Mutating an antibody Fv against a mycobacterial FCD domain protein

The target is an FCD domain protein from Mycobacterium: MLPLTRQDIHDIFWLQATIATELAATATDLITDAEIDELEHLNEELAAAVGSGDTEAIASAEFAFHRVFNQASGRIKLAFFLLHAARYMPALVYAADPDWGAAAVANHRQLISALRSRDKAAVLEHTTWQFTDGAERLIQKLERTGIWR

The starting binder is an antibody Fv: VH: EVQLQESGPSLVKPSQTLSLTCSVTGDIIYFINISWIRKFPGNKLEYMGYILLRDFKRYHPSLKSRISITRDTSKNQYYLQLNSVTTEDTATYYCARNQLEYWGQGTSVTVSS VL: DIVLTQSPATLSVTPGDSVSLSCRASQSIDLALHWYQQKSHESPRLLIKYASELASGIPSRFSGSGSGTDFTLSINSVETEDFGMYFCQQGYSTPRTFGGGTKLEIK

Backbone model:
């Protein structure tokens, strides 16, 4: 695996946020109440997995949540590129951090609430937040390991 | 590390426009959301608004008719414009990024005739 | 607007004391409550995010708890550098709002 640089993390999260906010804007208009109910169910599974520390369940629930949300836009190729960009990141770093998981669960609840009210501004806010927060957390962890000394 | 610095006039007359700049400097600059917060005399804080990726903006409803938040990414600068100020706009103005983890040092603005 | 009510308004303590500061929201805000410290002539500093997560570089004597409407910031064994203002802030809905603050001062 090629080592990640600080610039790589910035670029990857910027790319993800850019695509994700485009998908989220479309999804706000198109997502069905049934799909919102599914997001809520998946977020409760994520919350339970975070509470138990089950890293495989955390990764699985997080992936499923975003797959449902991103696919609700109907923008299949953009959703594929977003998924591909996410695979360049160390998959287990997120799953091994209970604080990150708890923050993600809380943000997902706010995202779901915004989707139910079709509040596009709030949807974009909470979609953007998860990538800015994620970038900050990952950079902080990598700085502690001295990767870019 | 990323640093934020507010700049602009310290004295503005009523009915004029207050214009402030937040300059962002530091090592690697990744995408950021910038918020503007003000602290009134008496230690009351108000979240004025913010600018997100792709220039999406959200403003406090009470300020919506007279506030503008913009940016120039080529200069790493973010701007606050508040029109038609009154003495009630006297405050210390801060910019902060993302989850408000990093704040500028603040700039004091007095609105007085 | 979601109103955040902080109590007490002022808390006078001796270094070494353990204290708790309260923030009550006018409606449920889930875990979306954040705590800040502001010392004289300084900018606010993030202490706690999402009710209980300690921010980077913040000493472990700080902790947060609560959910829904009732939140607590605790300082175990107050140090002289801890005196100042403490604010809670909700990130749940627009407009984002702050509490009125609690002043922690030396007895």
């Amino acid at each position: 695996m090629l080592p990640l640089t600080r610039q790589d993390i910035h670029d990857i999260f910027w790319l993800q946020a850019t695509i994700a906010t485009e998908l989220a804007a479309t999804a706000t208009d198109l997502i069905t109440d049934a799909e919102i109910d599914e997001l809520e169910h998946l977020n409760e599974e994520l919350a339970a997995a975070v509470g138990s520390g089950d890293t495989e369940a955390i990764a699985s629930a997080e992936f499923a949540f975003h797959r449902v949300f991103n696919q609700a836009s109907g923008r299949i190729k953009l959703a594929f590129f977003l998924l591909h960009a996410a695979r360049y990141m160390p998959a287990l770093v997120y799953a091994a951090d209970p604080d990150w998981g708890a923050a993600a669960v809380a943000n997902h609840r706010q995202l779901i609430s915004a989707l139910r009210s079709r509040d596009k501004a709030a949807v974009l806010e909470h979609t953007t937040w998860q990538f800015t927060d994620g970038a900050e957390r990952l950079i902080q962890k990598l700085e502690r390991t001295g990767i870019w000394r | 590390e990323v640093q934020l610095q507010e700049s602009g006039p310290s004295l503005v007359k009523p009915s004029q426009t207050l214009s402030l700049t937040c300059s962002v400097t530091g090592d690697i600059i990744y995408f950021i959301n910038i918020s503007w917060i003000r602290k009134f005399p008496g230690n009351k804080l108000e979240y004025m608004g913010y600018i997100l990726l792709r220039d999406f903006k959200r403003y406090h409803p009470s300020l919506k008719s007279r506030i503008s938040i913009t940016r120039d990414t080529s200069k790493n600068q973010y701007y606050l414009q508040l029109n038609s100020v009154t003495t009630e706009d006297t405050a210390t103005y801060y910019c902060a990024r993302n989850q408000l983890e990093y704040w500028g040092q603040g700039t004091s603005v007095t609105v007085s005739s | 607007d979601i109103v955040l009510t902080q109590s007490p308004a002022t808390l006078s303590v001796t270094p070494g004391d353990s204290v708790s500061l309260s923030c009550r929201a006018s409606q449920s805000i889930d875990l979306a409550l954040h705590w800040y410290q502001q010392k004289s002539h300084e900018s606010p500093r993030l202490l706690i995010k999402y009710a209980s997560e300690l921010a980077s570089g913040i000493p472990s004597r700080f902790s947060g708890s609560g959910s829904g409407t009732d939140f607590t910031l605790s300082i175990n064994s107050v140090e002289t550098e801890d005196f100042g203002m403490y604010f809670c802030q909700q990130g749940y809905s627009t407009p984002r709002t702050f509490g009125g603050g609690t002043k922690l001062e030396i007895k």

The site is almost entirely helical. Numbering is sequential along each chain, and binder residues carry VH or VL, so unprefixed residues are the target's. VH Phe31 sits in a largely hydrophobic patch formed by Phe13, Trp14, Ala17, Phe131 and Thr132, while VL Tyr50 lies against Ala103, Ala106 and Trp129. Much of the remaining surface is acidic, with Glu22, Asp119, Glu125, Asp133 and Glu136 each paired with a basic side chain of the Fv.

All structures and binding effects here are inferred by computation, not observed in experiments. Each variant is built on and compared with the current lead, initially the starting Fv.

1. VH N98H with VL Y50V and E53Q is predicted to bind far worse. In the current lead, VH Asn98 touches Thr132, VL Tyr50 covers the Trp129 patch, and VL Glu53 pairs with Arg137 while lying near the like-charged Asp99. The variant cannot be placed reliably, so its contacts are unknown. Losing an aromatic ring and a salt bridge from CDR-L2 could outweigh any relief of repulsion, but no single mutation can be blamed.

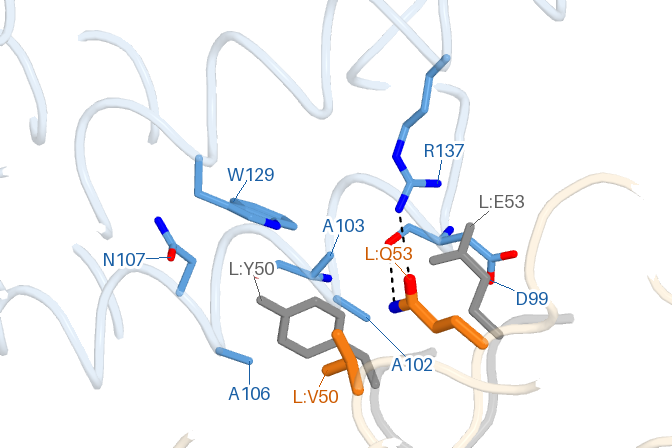
VL E53Q and Y50V near Asp99, Ala103, Trp129 and Arg137, with old side chains in gray, new ones in orange and target residues in blue. Only one of the repeated predictions is pictured each time, with dashes for its possible hydrogen bonds; a bond that most other predictions lack is treated as absent in the text.

2. With VH R54Y, predicted affinity is much lower. The CDR-H2 arginine forms a salt bridge with Glu22, whereas tyrosine only rests against Thr21 and Glu22. CDR-H1 is affected too: VH Asp27 and VH Ile29 gain contacts, but VH Phe31 loses Trp14, Ala17 and Thr132. The likely cost is the missing charge pair, perhaps compounded by a looser fit in the hydrophobic patch.

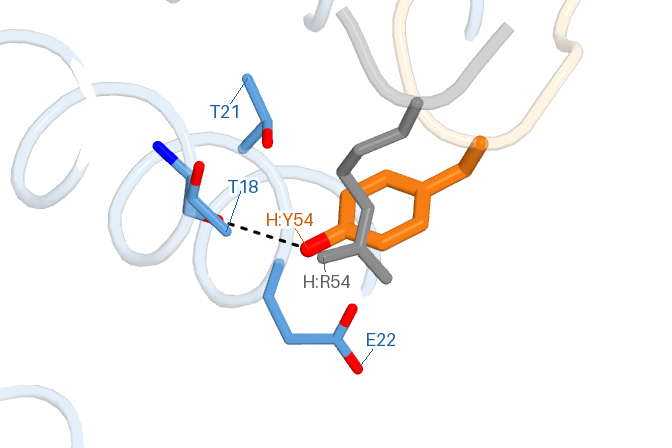
VH R54Y beside Thr18, Thr21 and Glu22.

3. The combination of VL Y50F, S56P and Y92Q is predicted to be deleterious. VL Phe50 keeps the tyrosine's packing partners. VL Pro56 still touches Gln140 but cannot make the serine's hydrogen bond. In CDR-L3, VL Gln92 only grazes Gln110, where the tyrosine offers both packing and a backbone hydrogen bond, and elsewhere VH Phe56 loses Ala121. The lost hydrogen bonds are a plausible cause.

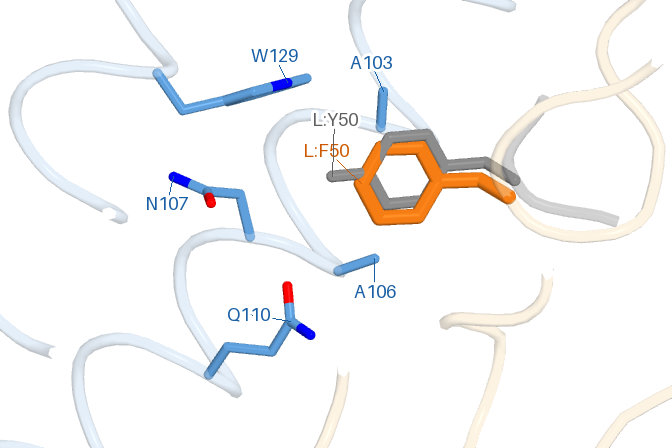
VL Y50F with Ala103, Ala106 and Trp129.

4. VH R97G with VL L31A and Y50L is far inferior by the score. Glycine removes the CDR-H3 salt bridge to Glu136, VL Ala31 no longer reaches Ala106, and VL Leu50 keeps Ala103 and Ala106 but loses Trp129. Every mutation shrinks a contacting side chain, and the gains elsewhere, including a hydrogen bond from VH Tyr102 to Glu136, apparently cannot compensate.

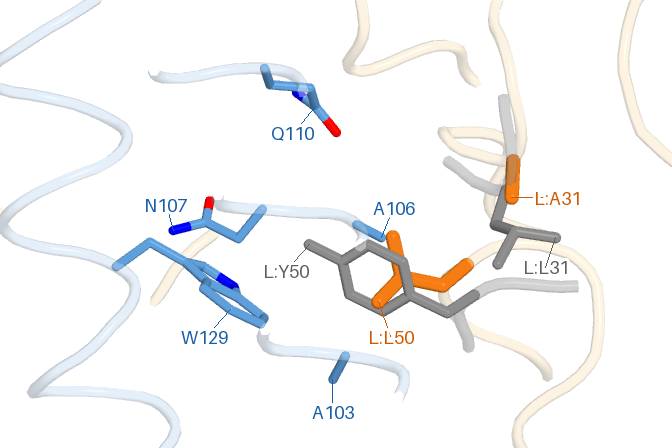
VL Y50L and L31A facing Ala103, Ala106 and Trp129.

5. VH L52R with VL A32E and Y92R is predicted to bind much worse. In the current lead, VH Leu52 lies against Glu125, VL Ala32 brushes Gln110, and VL Tyr92 engages that same glutamine. Arginine beside Glu125 might look attractive, but the variant yields no dependable model of the complex. These close-fitting positions may have trouble accommodating long, charged side chains.

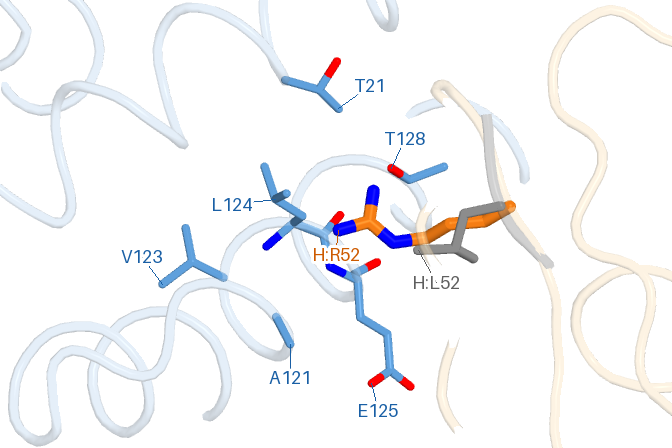
VH L52R near Ala121, Leu124 and Glu125, with the variant laid onto the earlier design's pose.

6. Predicted affinity is far lower for VH R54F with VL Y92Q. VH Phe54 lies along Ala17, Thr18 and Thr21 and gives up the Glu22 salt bridge, while VH Phe31 loses Ala17 and VL Leu31 loses Ala106. This time VL Gln92 preserves the contacts with Gln110. Taken with variant 2, this suggests that aromatic packing is a poor substitute for the charge of VH Arg54.

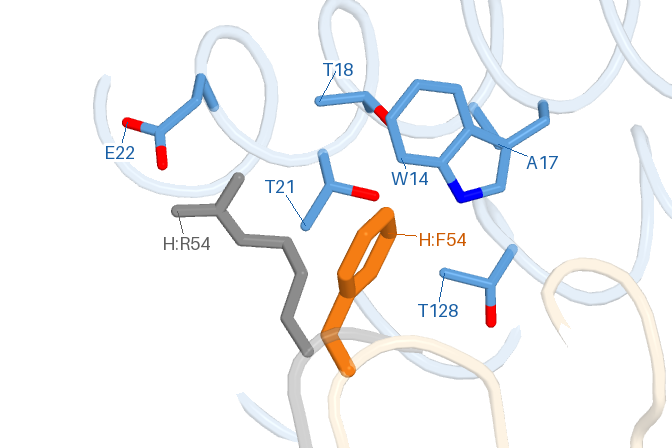
VH R54F among Ala17, Thr18, Thr21 and Glu22.

7. VH F31L with VL G91K is predicted to be neutral, so the starting Fv remains the current lead. The smaller VH Leu31 holds Phe13 and Thr132 but loses Trp14, Ala17 and Phe131. VL Lys91 retains the glycine's backbone hydrogen bond to Gln110, and VH Tyr30 picks up Gln7. The contacts do not readily explain why the lost packing costs so little.

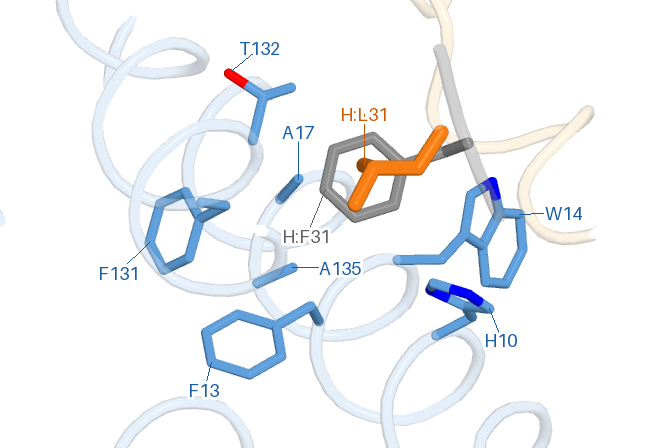
VH F31L with Phe13, Trp14, Ala17, Phe131 and Thr132.

8. VH Y30N and I32N with VL R96K is predicted to bind better, and this variant becomes the current lead. In CDR-H1, the tyrosine's packing against His10 gives way to glancing contact with His10 and Trp14. VH Asn32 just reaches Thr132, where isoleucine has no stable partner, and VL Lys96 preserves the salt bridge to Glu125. The benefit may be indirect, since VH Ile28 now meets Ile139 and VH Tyr102 hydrogen-bonds to Glu136. Which mutation is responsible is unresolved.

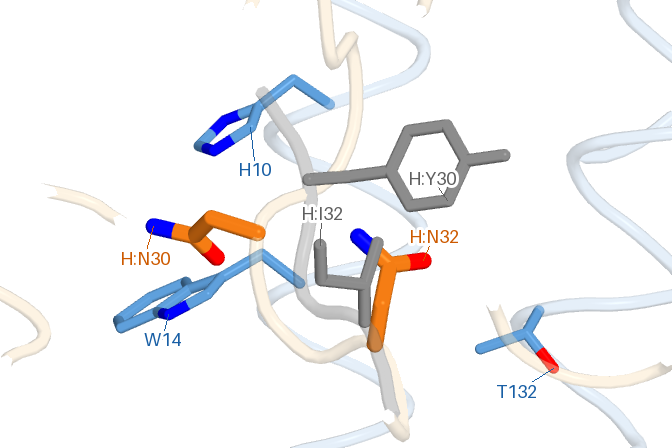
VH Y30N and I32N near His10, Trp14 and Thr132, with the earlier binder laid onto the variant's pose.

9. VL S52K leaves predicted affinity about the same and is not kept. Neither serine nor lysine makes a lasting target contact from this CDR-L2 position, so the added charge presumably has nothing to act on.

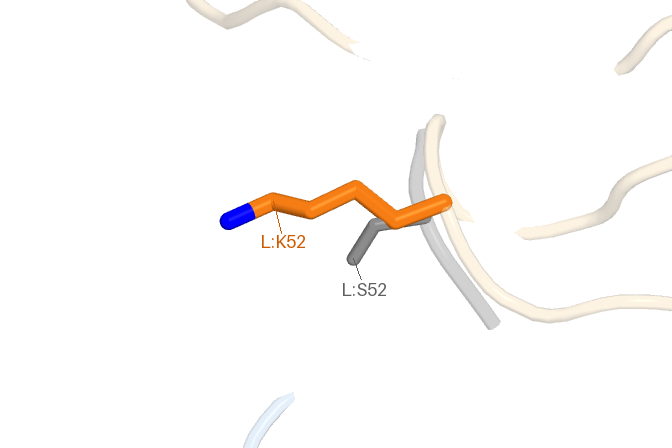
VL S52K, with no target residue close enough to be drawn.

10. VH I28Q and F56Y with VL Y92S is inferior by the score. VH Gln28 touches Arg6 instead of Ile139, and VH Tyr56 keeps Leu124 while exchanging Ala121 for Lys120. VL Ser92 loses the backbone hydrogen bond and nearly all contact with Gln110. Despite some new packing elsewhere, the losses at Ile139 and Gln110 could account for the result.

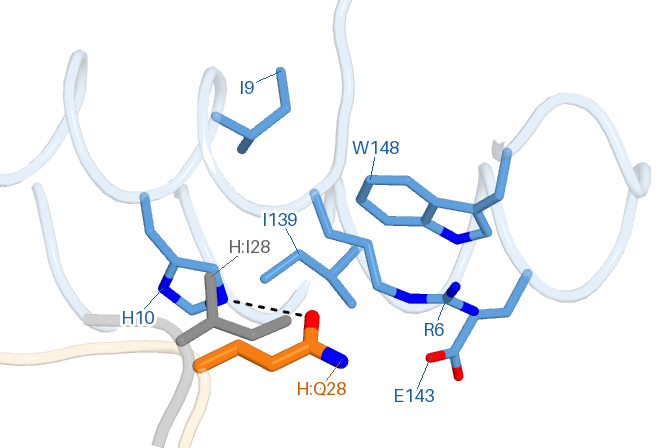
VH I28Q near Arg6, Ile9, His10, Ile139 and Trp148.

11. VL A32V is predicted to be beneficial and is carried forward. Alanine at this CDR-L1 position only skims Gln110, while valine lightly touches both Ala106 and Gln110. The gain belongs to this mutation alone. Although the contacts change little, the extra methyl groups may fill a small gap against the helix.

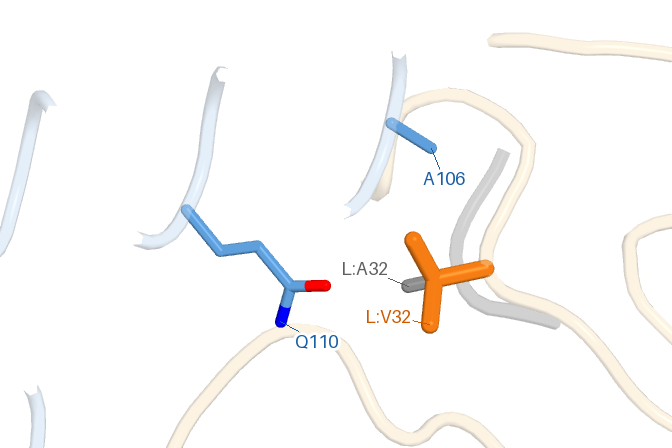
VL A32V beside Ala106 and Gln110.

12. Predicted affinity is higher for VH F56Y with VL L31I, and both mutations join the current lead. Where VH Phe56 by this stage contacts only Leu124, tyrosine spans Lys120, Ala121 and Leu124. VL Ile31 adds Ala102 to the leucine's contact with Ala106. Broader packing at either position could explain the gain. VH F56Y also appears in variant 10, which suggests that the penalty there comes from its companions.

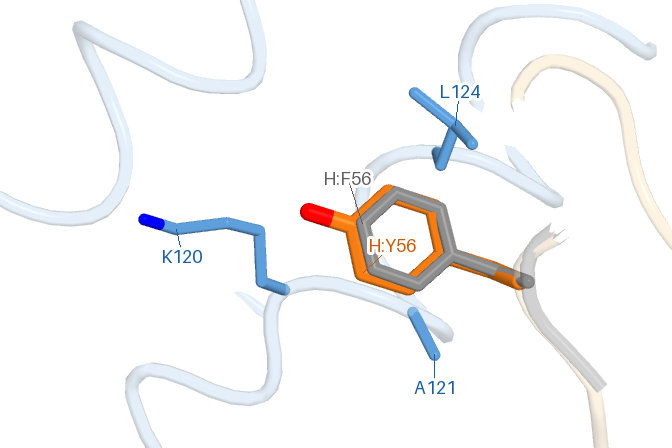
VH F56Y against Lys120, Ala121 and Leu124.

13. VH Y56W with VL Y92F is predicted to bind about as well as the current lead and is not adopted. Tryptophan covers the same residues as tyrosine. VL Phe92 keeps the backbone hydrogen bond to Gln110 and adds packing there, while VH Leu52 loses Ala121. Neither the larger ring nor the missing hydroxyl seems to matter much, unless their effects cancel.

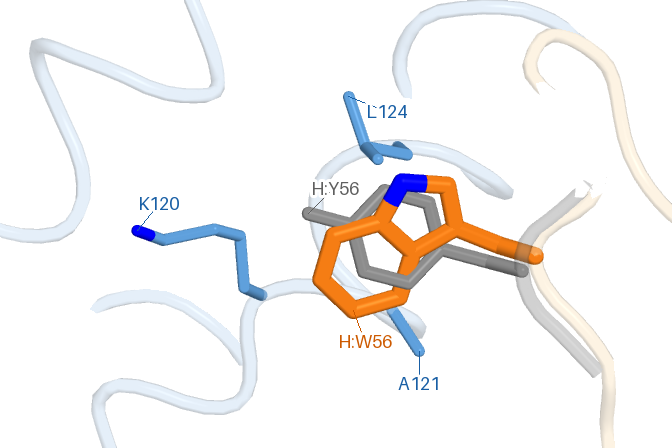
VH Y56W against Lys120, Ala121 and Leu124.

14. VL G91S is predicted to be neutral, and the glycine stays. The hydrogen bond from this CDR-L3 position to Gln110 uses the backbone, which probably explains why it survives with serine here and with lysine in variant 7.

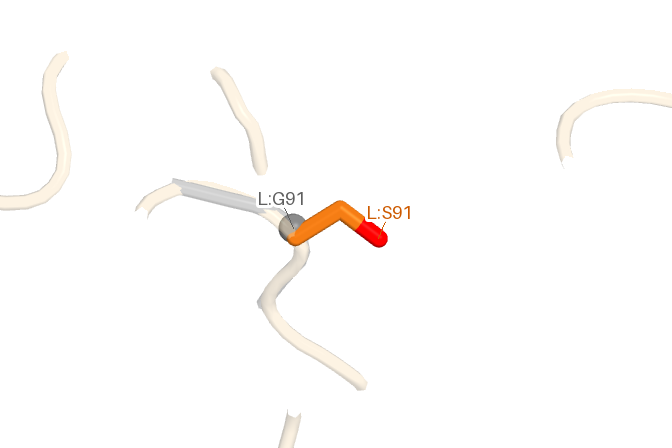
VL G91S, with no target residue near enough to be drawn.

The best design is variant 12, which carries VH Y30N, I32N and F56Y with VL L31I, A32V and R96K. It is predicted to bind far better than the starting Fv, and its interface is modelled with confidence.

Its sequence is: VH: EVQLQESGPSLVKPSQTLSLTCSVTGDIINFNNISWIRKFPGNKLEYMGYILLRDYKRYHPSLKSRISITRDTSKNQYYLQLNSVTTEDTATYYCARNQLEYWGQGTSVTVSS VL: DIVLTQSPATLSVTPGDSVSLSCRASQSIDIVLHWYQQKSHESPRLLIKYASELASGIPSRFSGSGSGTDFTLSINSVETEDFGMYFCQQGYSTPKTFGGGTKLEIK

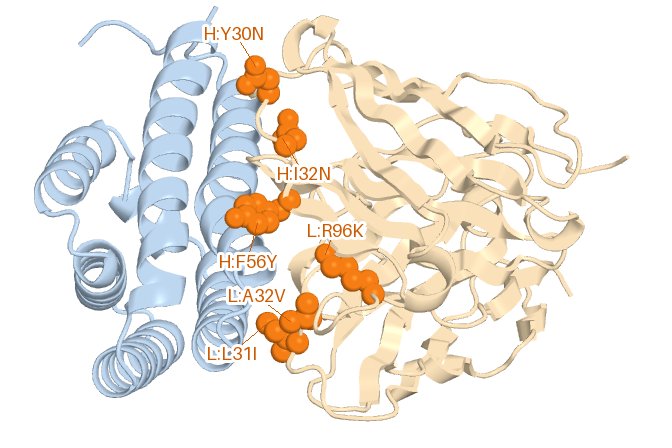
The whole final complex, with the target in pale blue, the binder in pale orange and side chains that differ from the start as orange spheres.

Against this target, the predictions favor basic side chains opposite the acidic residues. The best supported is VH Arg54 at Glu22. The final model also pairs VH Arg58 with Asp119, VH Arg97 with Glu136, VL Lys49 with Asp133 and VL Lys96 with Glu125.

Between these charges, the predictions favor close nonpolar packing: aliphatic VH Ile28 at Ile139, an aromatic ring at VH 56 over Leu124, VL Tyr50 at Trp129, and compact branched residues at VL 31 and 32 along the helix from Ala102 to Gln110. VH Phe31 fills the Phe13 patch, although leucine is tolerated in one combination. Gln110 takes backbone hydrogen bonds from VL 91 and 92, with an aromatic residue apparently preferred at the latter.

The changes to avoid are trading salt bridges for aromatic packing, trimming the ring at VL 50, and adding charges together at VH 52, VL 32 and VL 92. Apart from VH Arg54 and VL Val32, these preferences rest on combined mutations or modelled contacts alone and are correspondingly less certain.